The binder covers a surface of phenylacetate-CoA oxygenase, from an unclassified Bacteroidota organism, that is built mostly from loops. Phenylalanines, prolines and leucines line this patch, which extends to the end of the target chain.

Target sequence: MNMPTEQDIWNALEVVKDPEIPTLSMVDMGIITKVEVRGESSVYVEMTPTFTGCPAIKMMEGMVSDRLKEIGIQTVEVVTNFEKPWDSNKLTDRGLMCLKKHGLAPPVKHEGEVTQELLEHVECPFCGSKNTEMKSPFGPTLCRSMHYCNNCLQAFEGFKPVV

Starting design, a helical minibinder of 80 residues: GMSKEQRRLRREVRKLLRKMLKHPDEKPDVKKVKKAMRRFKKEGDPFVQKKIDKLLKMFDVYKSKAKTRYVIRQVRNFLL

The two are predicted to dock like this:
């Protein structure tokens, strides 16, 4: 059996979705911080903790482990490093596009500080207009906000920047 | 929209959390944070109340210094 490459592991993980945003891969979300091939059938994966909380963290570790075992890796270690907080700027361009395609306004890039002003006139995911207003900072999940587009007259959810 | 009282309590909680996050070598005062969160909760609708309860429970699960700071970041991001 050939030793898997690091790229083989990254490719295998691209199908593993975030349980809170099931159309968005964990790779594109930027929560996989390290992959190490440690032997012919031994892989280590390091993750950041997401904003979703404790049940999701254990489930996500399991999803990663299960996927790698599914492709034939015998020994899989998955570790969540709470010393490395997740930052929404880590979303890949593909991840941002995925959010937009699902009618979610992607998180605005931040400069290290996040204020409510970043949410006031977010771009509408449907028509692209910035003629929008935030209706509530509290959406259906911990990191969503509620918005309205005055151009195309549609309500939409935004993904709040996280630092 | 939020009421004036909700906005005031939100700012109070966010100010407290910002101070704690700027001092990583200090032990966070979880009791003080929880008290402020409960005051804000009283002014929230059922959606907000449910989310605050989830966050309050996370302090009971995540007790190391790094994990407590993780929960504090979650509260700050929710109350943005």
């Amino acid at each position: 059996m050939n030793m898997p490459t690091e790229q083989d592991i990254w490719n295998a993980l691209e199908v593993v979705k975030d349980p809170e945003i099931p159309t968005l891969s964990m790779v594109d979300m930027g929560i996989i911080t390290k992959v190490e091939v440690r032997g012919e059938s031994s892989v280590y994966v390091e993750m950041t903790p997401t904003f979703t909380g404790c049940p999701a963290i254990k489930m996500m570790e399991g999803m990663v482990s299960d996927r790698l075992k599914e492709i034939g890796i015998q020994t899989v270690e998955v570790v969540t490093n709470f010393e490395k907080p997740w930052d929404s700027n880590k979303l890949t361009d593909r991840g941002l596009m995925c959010l937009k395609k699902h009618g979610l306004a992607p998180p605005v890039k931040h400069e290290g500080e996040v204020t409510q002003e970043l949410l006031e006139h977010v771009e509408c995911p449907f028509c692209g207009s910035k003629n929008t207003e935030m209706k509530s900072p509290f959406g259906p999940t911990l990191c969503r906000s509620m918005h309205y587009c005055n151009n195309c007259l549609q309500a939409f959810e935004g993904f709040k920047p996280v630092v | 929209g939020m009421s004036k009282e909700q906005r005031r309590l939100r700012r109070e909680v966010r100010k407290l959390l910002r101070k704690m996050l700027k001092h990583p070598d200090e032990k966070p005062d979880v009791k003080k944070v929880k008290k402020a969160m409960r005051r804000f909760k009283k002014e929230g609708d059922p959606f907000v109340q449910k989310k605050i309860d989830k966050l309050l429970k996370m302090f009971d699960v995540y007790k190391s210094k790094a994990k407590t700071r993780y929960v504090i970041r979650q509260v700050r991001n929710f109350l943005l």

All structures and outcomes here come from computation, not from measurement. Each mutant is made from the template, the best design so far, and is compared with it.

Problem: What happens on changing arginine 73 to histidine and leucine 79 to phenylalanine? These residues of the binder's fourth helix rest against target Pro85 and Phe138, respectively.

Solution: The modelled interface deteriorates, and the template stays. Both new rings only graze the old partners, perhaps fitting less readily than the flexible chains did. Either substitution could be responsible.

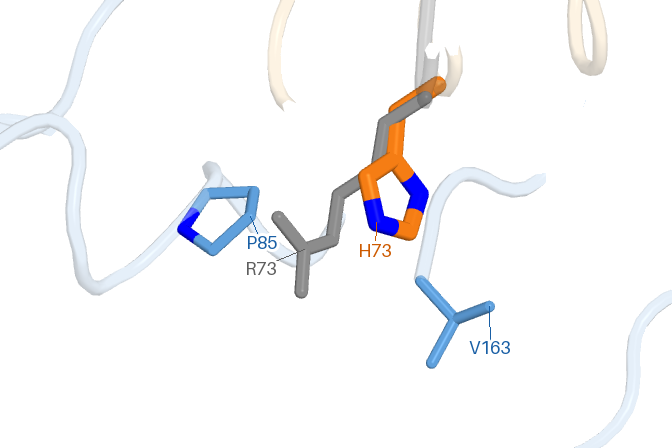
Arginine 73 to histidine near target Pro85 and Val163, with the old side chain gray, the new one orange and target residues blue. Here and below, any dashes link polar atoms that lie close in one sampled model; the text follows the consensus of the predictions, so the two can differ.

Problem: In the third helix, Lys51 hydrogen-bonds to the backbone of target Pro140 and touches Thr141 and Leu142, while binder Lys54 also meets Leu142. What about lysine 51 to asparagine with lysine 54 to glutamate?

Solution: The pair is predicted to improve binding and joins the template. Asn51 keeps the packing and hydrogen-bonds to the target backbone at Gly139 and Leu142, while binder Lys50 takes over at Pro140. Glu54 makes little contact, and binder Asn77 loses a backbone bond to target Lys160. A short amide, able to both donate and accept hydrogen bonds, plausibly suits this loop, although the two substitutions are not separated.

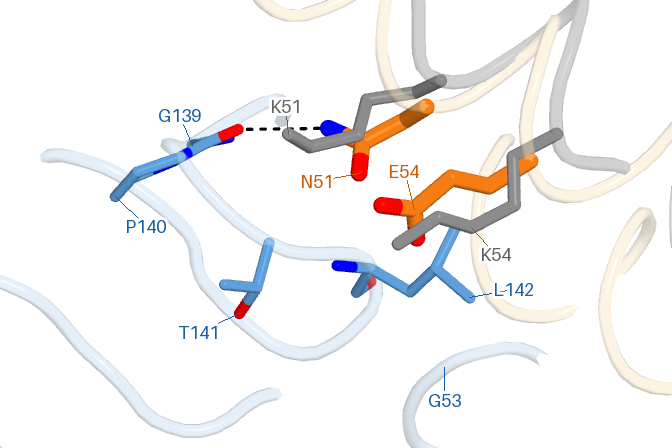
Lysine 51 to asparagine and lysine 54 to glutamate, with target Gly53 and Gly139 through Leu142.

Problem: On the same helix, Phe47 lies against target Gly139 and Pro140, and Val48 against target Phe138. How do phenylalanine 47 to leucine and valine 48 to tryptophan fare?

Solution: They are predicted to destabilize the complex severely and are dropped. Both positions keep their partners, but binder Phe40 loses target Phe138, and binder Asn51 loses target Thr141. Tryptophan may crowd the site, though removing the ring at 47 could also matter.

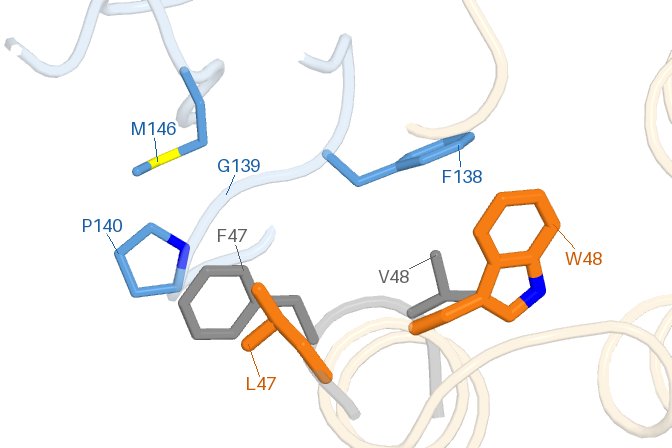
Phenylalanine 47 to leucine and valine 48 to tryptophan, with target Phe138, Gly139, Pro140 and Met146.

Problem: Ser64, in a binder loop, has no lasting target contact. Does serine 64 to threonine matter?

Solution: Predicted binding is essentially unchanged, so serine stays. Threonine also finds no steady partner, which may explain why, although binder Ala66 slips off target Phe82.

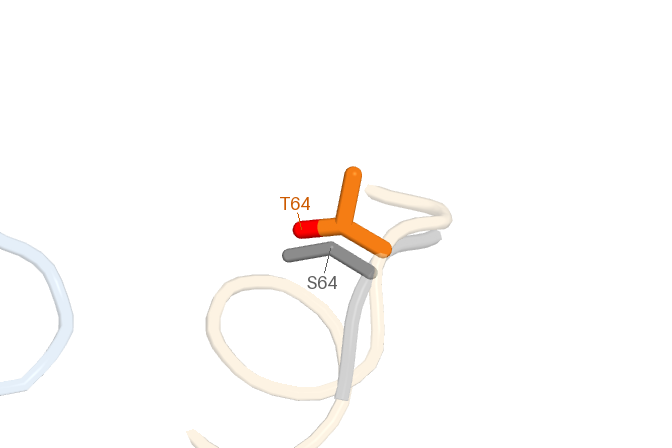
Serine 64 to threonine, with no target residue close enough to draw.

Problem: Lys67, in the fourth helix, leans on target Phe82. What does the charge reversal of lysine 67 to glutamate do?

Solution: The modelled interface holds level, and the template stands. Glutamate touches the same ring, suggesting that this contact uses the side chain's carbons more than its charge.

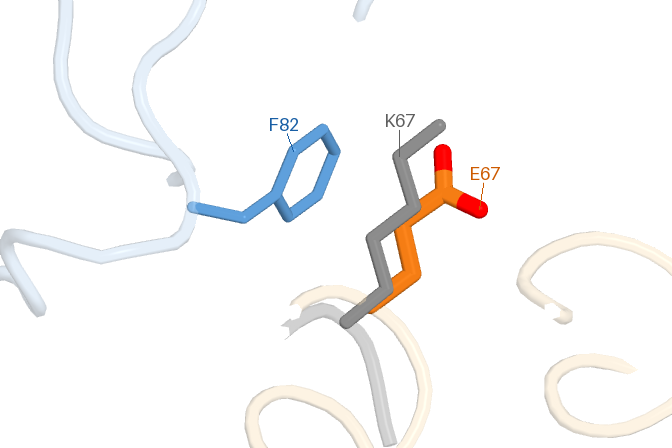
Lysine 67 to glutamate beside target Phe82.

Problem: In the template, Arg10 of the first helix touches target Gln116. What follows from arginine 10 to glutamine?

Solution: Predicted binding hardly moves, and arginine is retained. The new amide hydrogen-bonds to Gln116, while binder Leu80 loses target Thr115. A bond between polar side chains may gain little over their bonds to water.

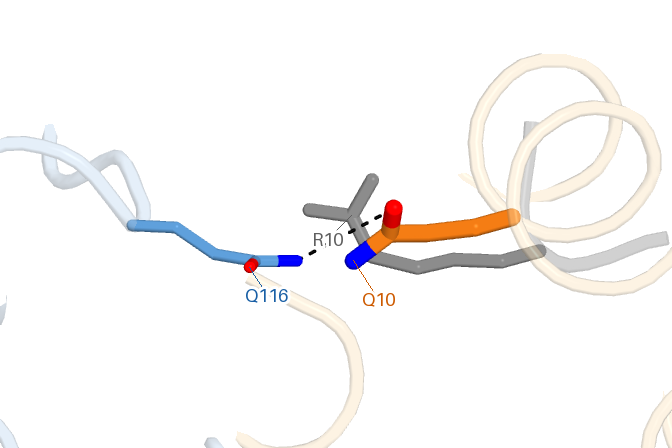
Arginine 10 to glutamine beside target Gln116.

Problem: And arginine 10 to asparagine, a shorter amide, at that same Gln116 contact?

Solution: This is neutral in the model and is not kept. Asn10 only brushes target Phe138. Binder Gly1 gains a backbone bond to target Lys135, while binder Ala66 and Leu80 lose target Phe82 and Lys160, respectively. Position 10 appears to contribute little.

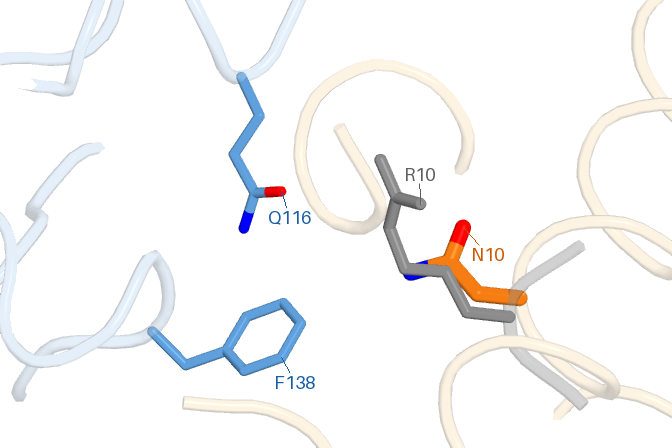
Arginine 10 to asparagine, with target Gln116 and Phe138.

Problem: Neither Lys19 in the first helix nor Phe59 in the third steadily touches the target. What comes of lysine 19 to glutamate with phenylalanine 59 to leucine?

Solution: The complex is predicted to be about as stable as before, and neither is adopted. Both positions stay out of the interface. Shifts elsewhere may cancel: for example, binder Arg73 bonds to the backbone of target Val163, while binder Tyr62 and Ala66 leave target Phe82.

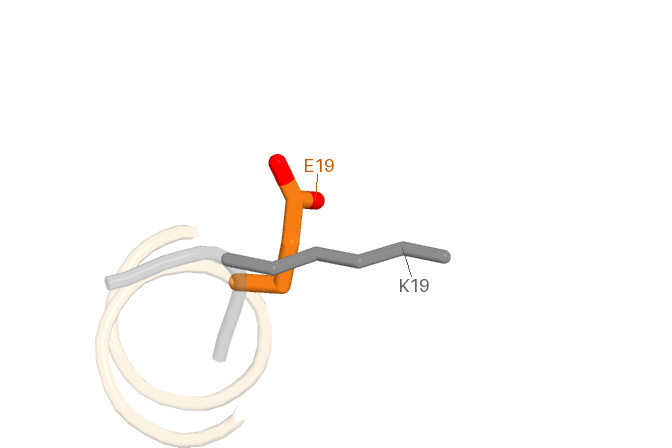
Lysine 19 to glutamate, with no target residue near enough to show.

Problem: Val61, in the third helix, sits against target Cys54. How does valine 61 to glutamate turn out?

Solution: The modelled interface improves, and this mutant becomes the template. Glu61 has no stable target contact. Elsewhere, binder Gln6 and Phe47 engage target Phe138 as binder Met2 leaves it, and binder Leu80 loses target Thr115. The binder may settle differently, but the contacts offer no direct explanation.

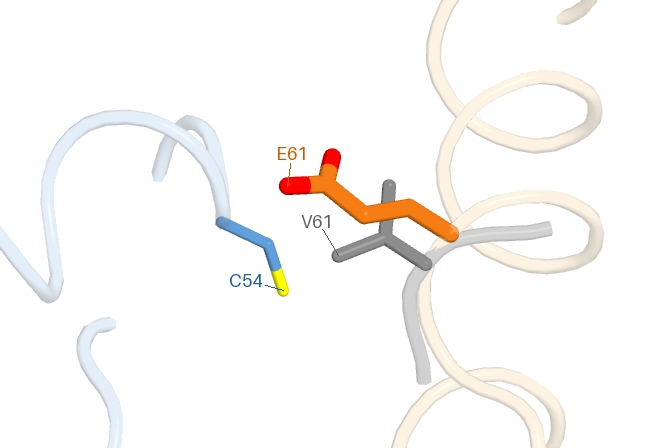
Valine 61 to glutamate beside target Cys54.

Problem: Asn77, in the fourth helix, now contacts target Val162. What is the effect of asparagine 77 to tyrosine?

Solution: It is predicted to impair binding and is set aside. Tyrosine keeps Val162 and reaches target Phe51, but binder Arg76 loses its hydrogen bond to target Val163, and binder Gln6 and Phe47 leave target Phe138. Accommodating the ring seems to cost more than its packing returns.

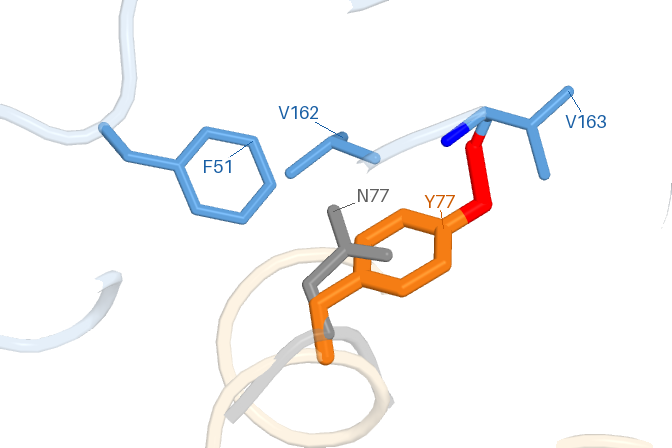
Asparagine 77 to tyrosine, with target Phe51, Val162 and Val163.

Problem: Binder Asn51 bonds to the target backbone at Gly139 and Leu142, and binder Arg76 does so at Val163. What about asparagine 51 to tryptophan with arginine 76 to valine?

Solution: The modelled interface deteriorates sharply, so both are discarded. Trp51 spreads over target Pro140 through Leu142 and keeps the Gly139 bond, but loses the bond to Leu142. Val76 has no steady partner. Lost backbone bonds are a likely cause, though the blame cannot be divided.

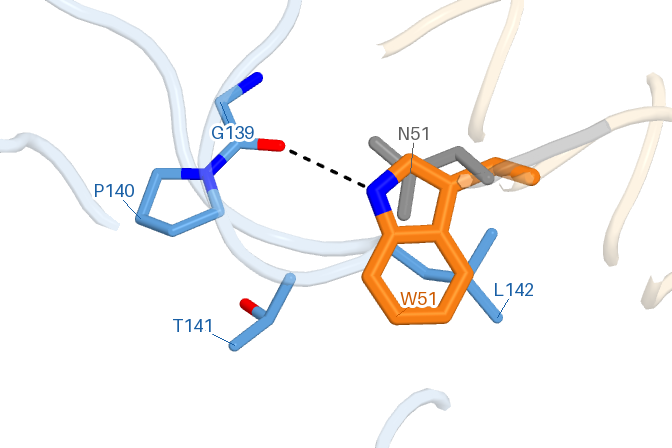
Asparagine 51 to tryptophan, with target Gly139 through Leu142.

Problem: Tyr62, in a binder loop, touches target Cys54 and hydrogen-bonds to its backbone. What happens when tyrosine 62 to phenylalanine removes the hydroxyl?

Solution: Predicted binding stays much the same, and tyrosine remains. Phe62 nestles against target Gly53, Cys54 and Phe82, so ring packing may make up for the missing bond.

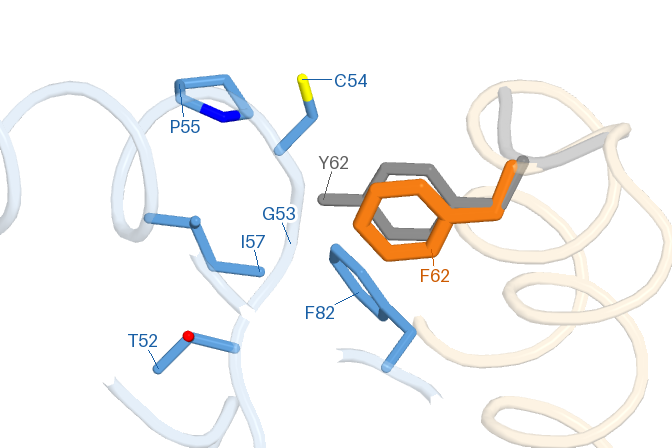
Tyrosine 62 to phenylalanine, with target residues including Gly53, Cys54 and Phe82.

Problem: Binder Glu54 only skims target Gly53 and Leu142. Does glutamate 54 to histidine make a difference?

Solution: The model shows no appreciable change, leaving the template as it is. Histidine rests on Leu142, as the original lysine did. Negative charge here seems dispensable, which hints that Asn51 mattered more in the earlier pair.

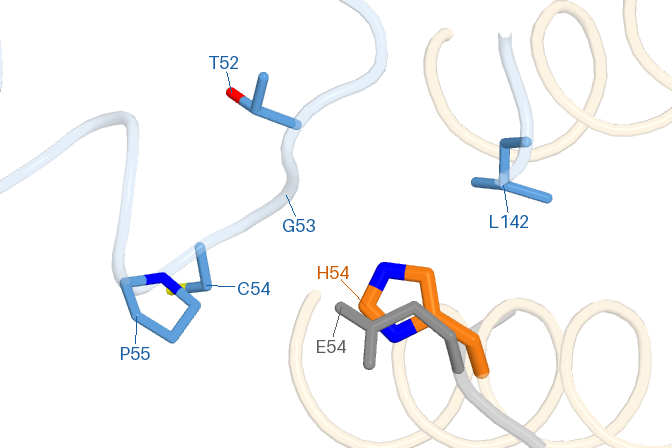
Glutamate 54 to histidine, with target residues including Gly53, Cys54 and Leu142.

Problem: Binder Arg76 and Asn77 hold the target's tail at Val163 and Val162. How do arginine 76 to isoleucine and asparagine 77 to methionine perform?

Solution: Together they are predicted to destabilize the complex, and neither is kept. Met77 touches target Phe51, Val114 and Val162, and its backbone bonds to target Lys160. However, Ile76 loses Val163, and binder Gln6 and Phe47 leave target Phe138. As with tyrosine at 77, added packing apparently fails to repay these losses.

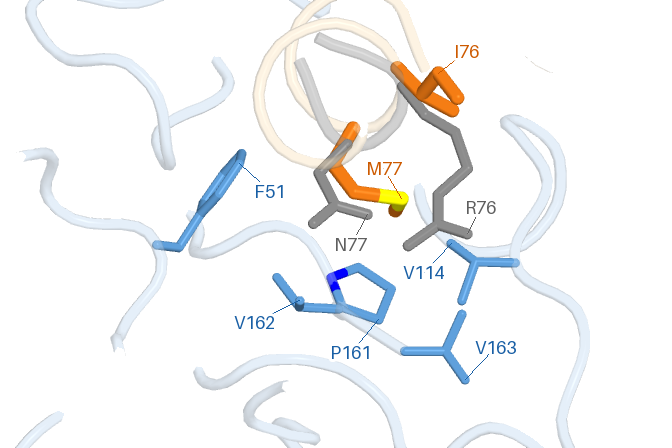
Arginine 76 to isoleucine and asparagine 77 to methionine, with target Phe51, Val114 and Pro161 through Val163.

Problem: Phe78, in the fourth helix, lies against target Phe138 and Leu142, with its backbone bonded to target Lys160. What does phenylalanine 78 to arginine bring?

Solution: It is predicted to impair binding greatly, so phenylalanine stays. Arginine bonds to the backbones of target Phe51 and Leu142, but gives up Phe138 and the Lys160 bond. Its positive charge lands among nonpolar side chains and close to that lysine, and both placements are probably costly.

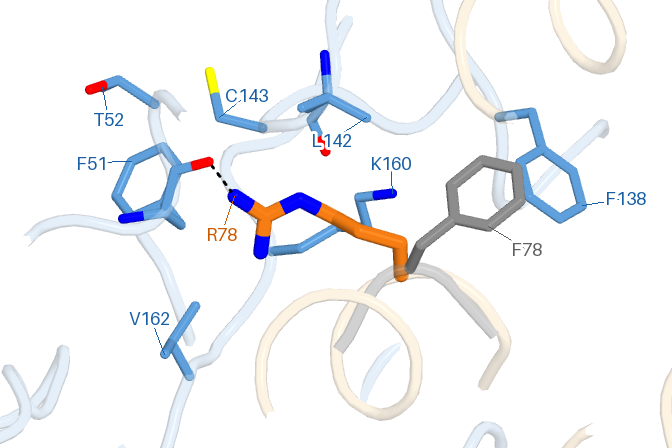
Phenylalanine 78 to arginine, with target residues including Phe51, Phe138, Leu142 and Lys160.

The best design carries lysine 51 to asparagine, lysine 54 to glutamate and valine 61 to glutamate. Its interface is modelled with confidence and is predicted to be far better than the starting one.

Final sequence: GMSKEQRRLRREVRKLLRKMLKHPDEKPDVKKVKKAMRRFKKEGDPFVQKNIDELLKMFDEYKSKAKTRYVIRQVRNFLL

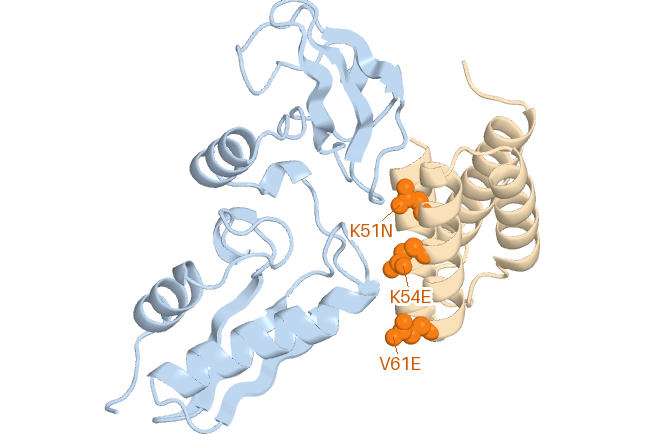
The final complex, with the target pale blue, the binder pale orange and side chains that differ from the start as orange spheres.

The predictions favor a nonpolar cover over target Phe138 and Leu142, supplied by binder Phe40, Phe47, Val48, Leu55 and Phe78. Around it, they favor polar side chains that reach the target backbone: a compact amide at binder position 51 and a long donor such as arginine at 76, although neither was changed alone. Either aromatic ring tried at 62 serves against target Cys54. Binder Tyr70 and Leu80 extend the interface but remain untested.

In the models, binder positions 10, 54, 64 and 67 tolerate the substitutions tried, and glutamate is preferred to valine at 61. The predictions argue against arginine at 78, against pairing leucine at 47 with tryptophan at 48, and against added bulk at 77 that comes with losing the hydrogen bond to the target's tail.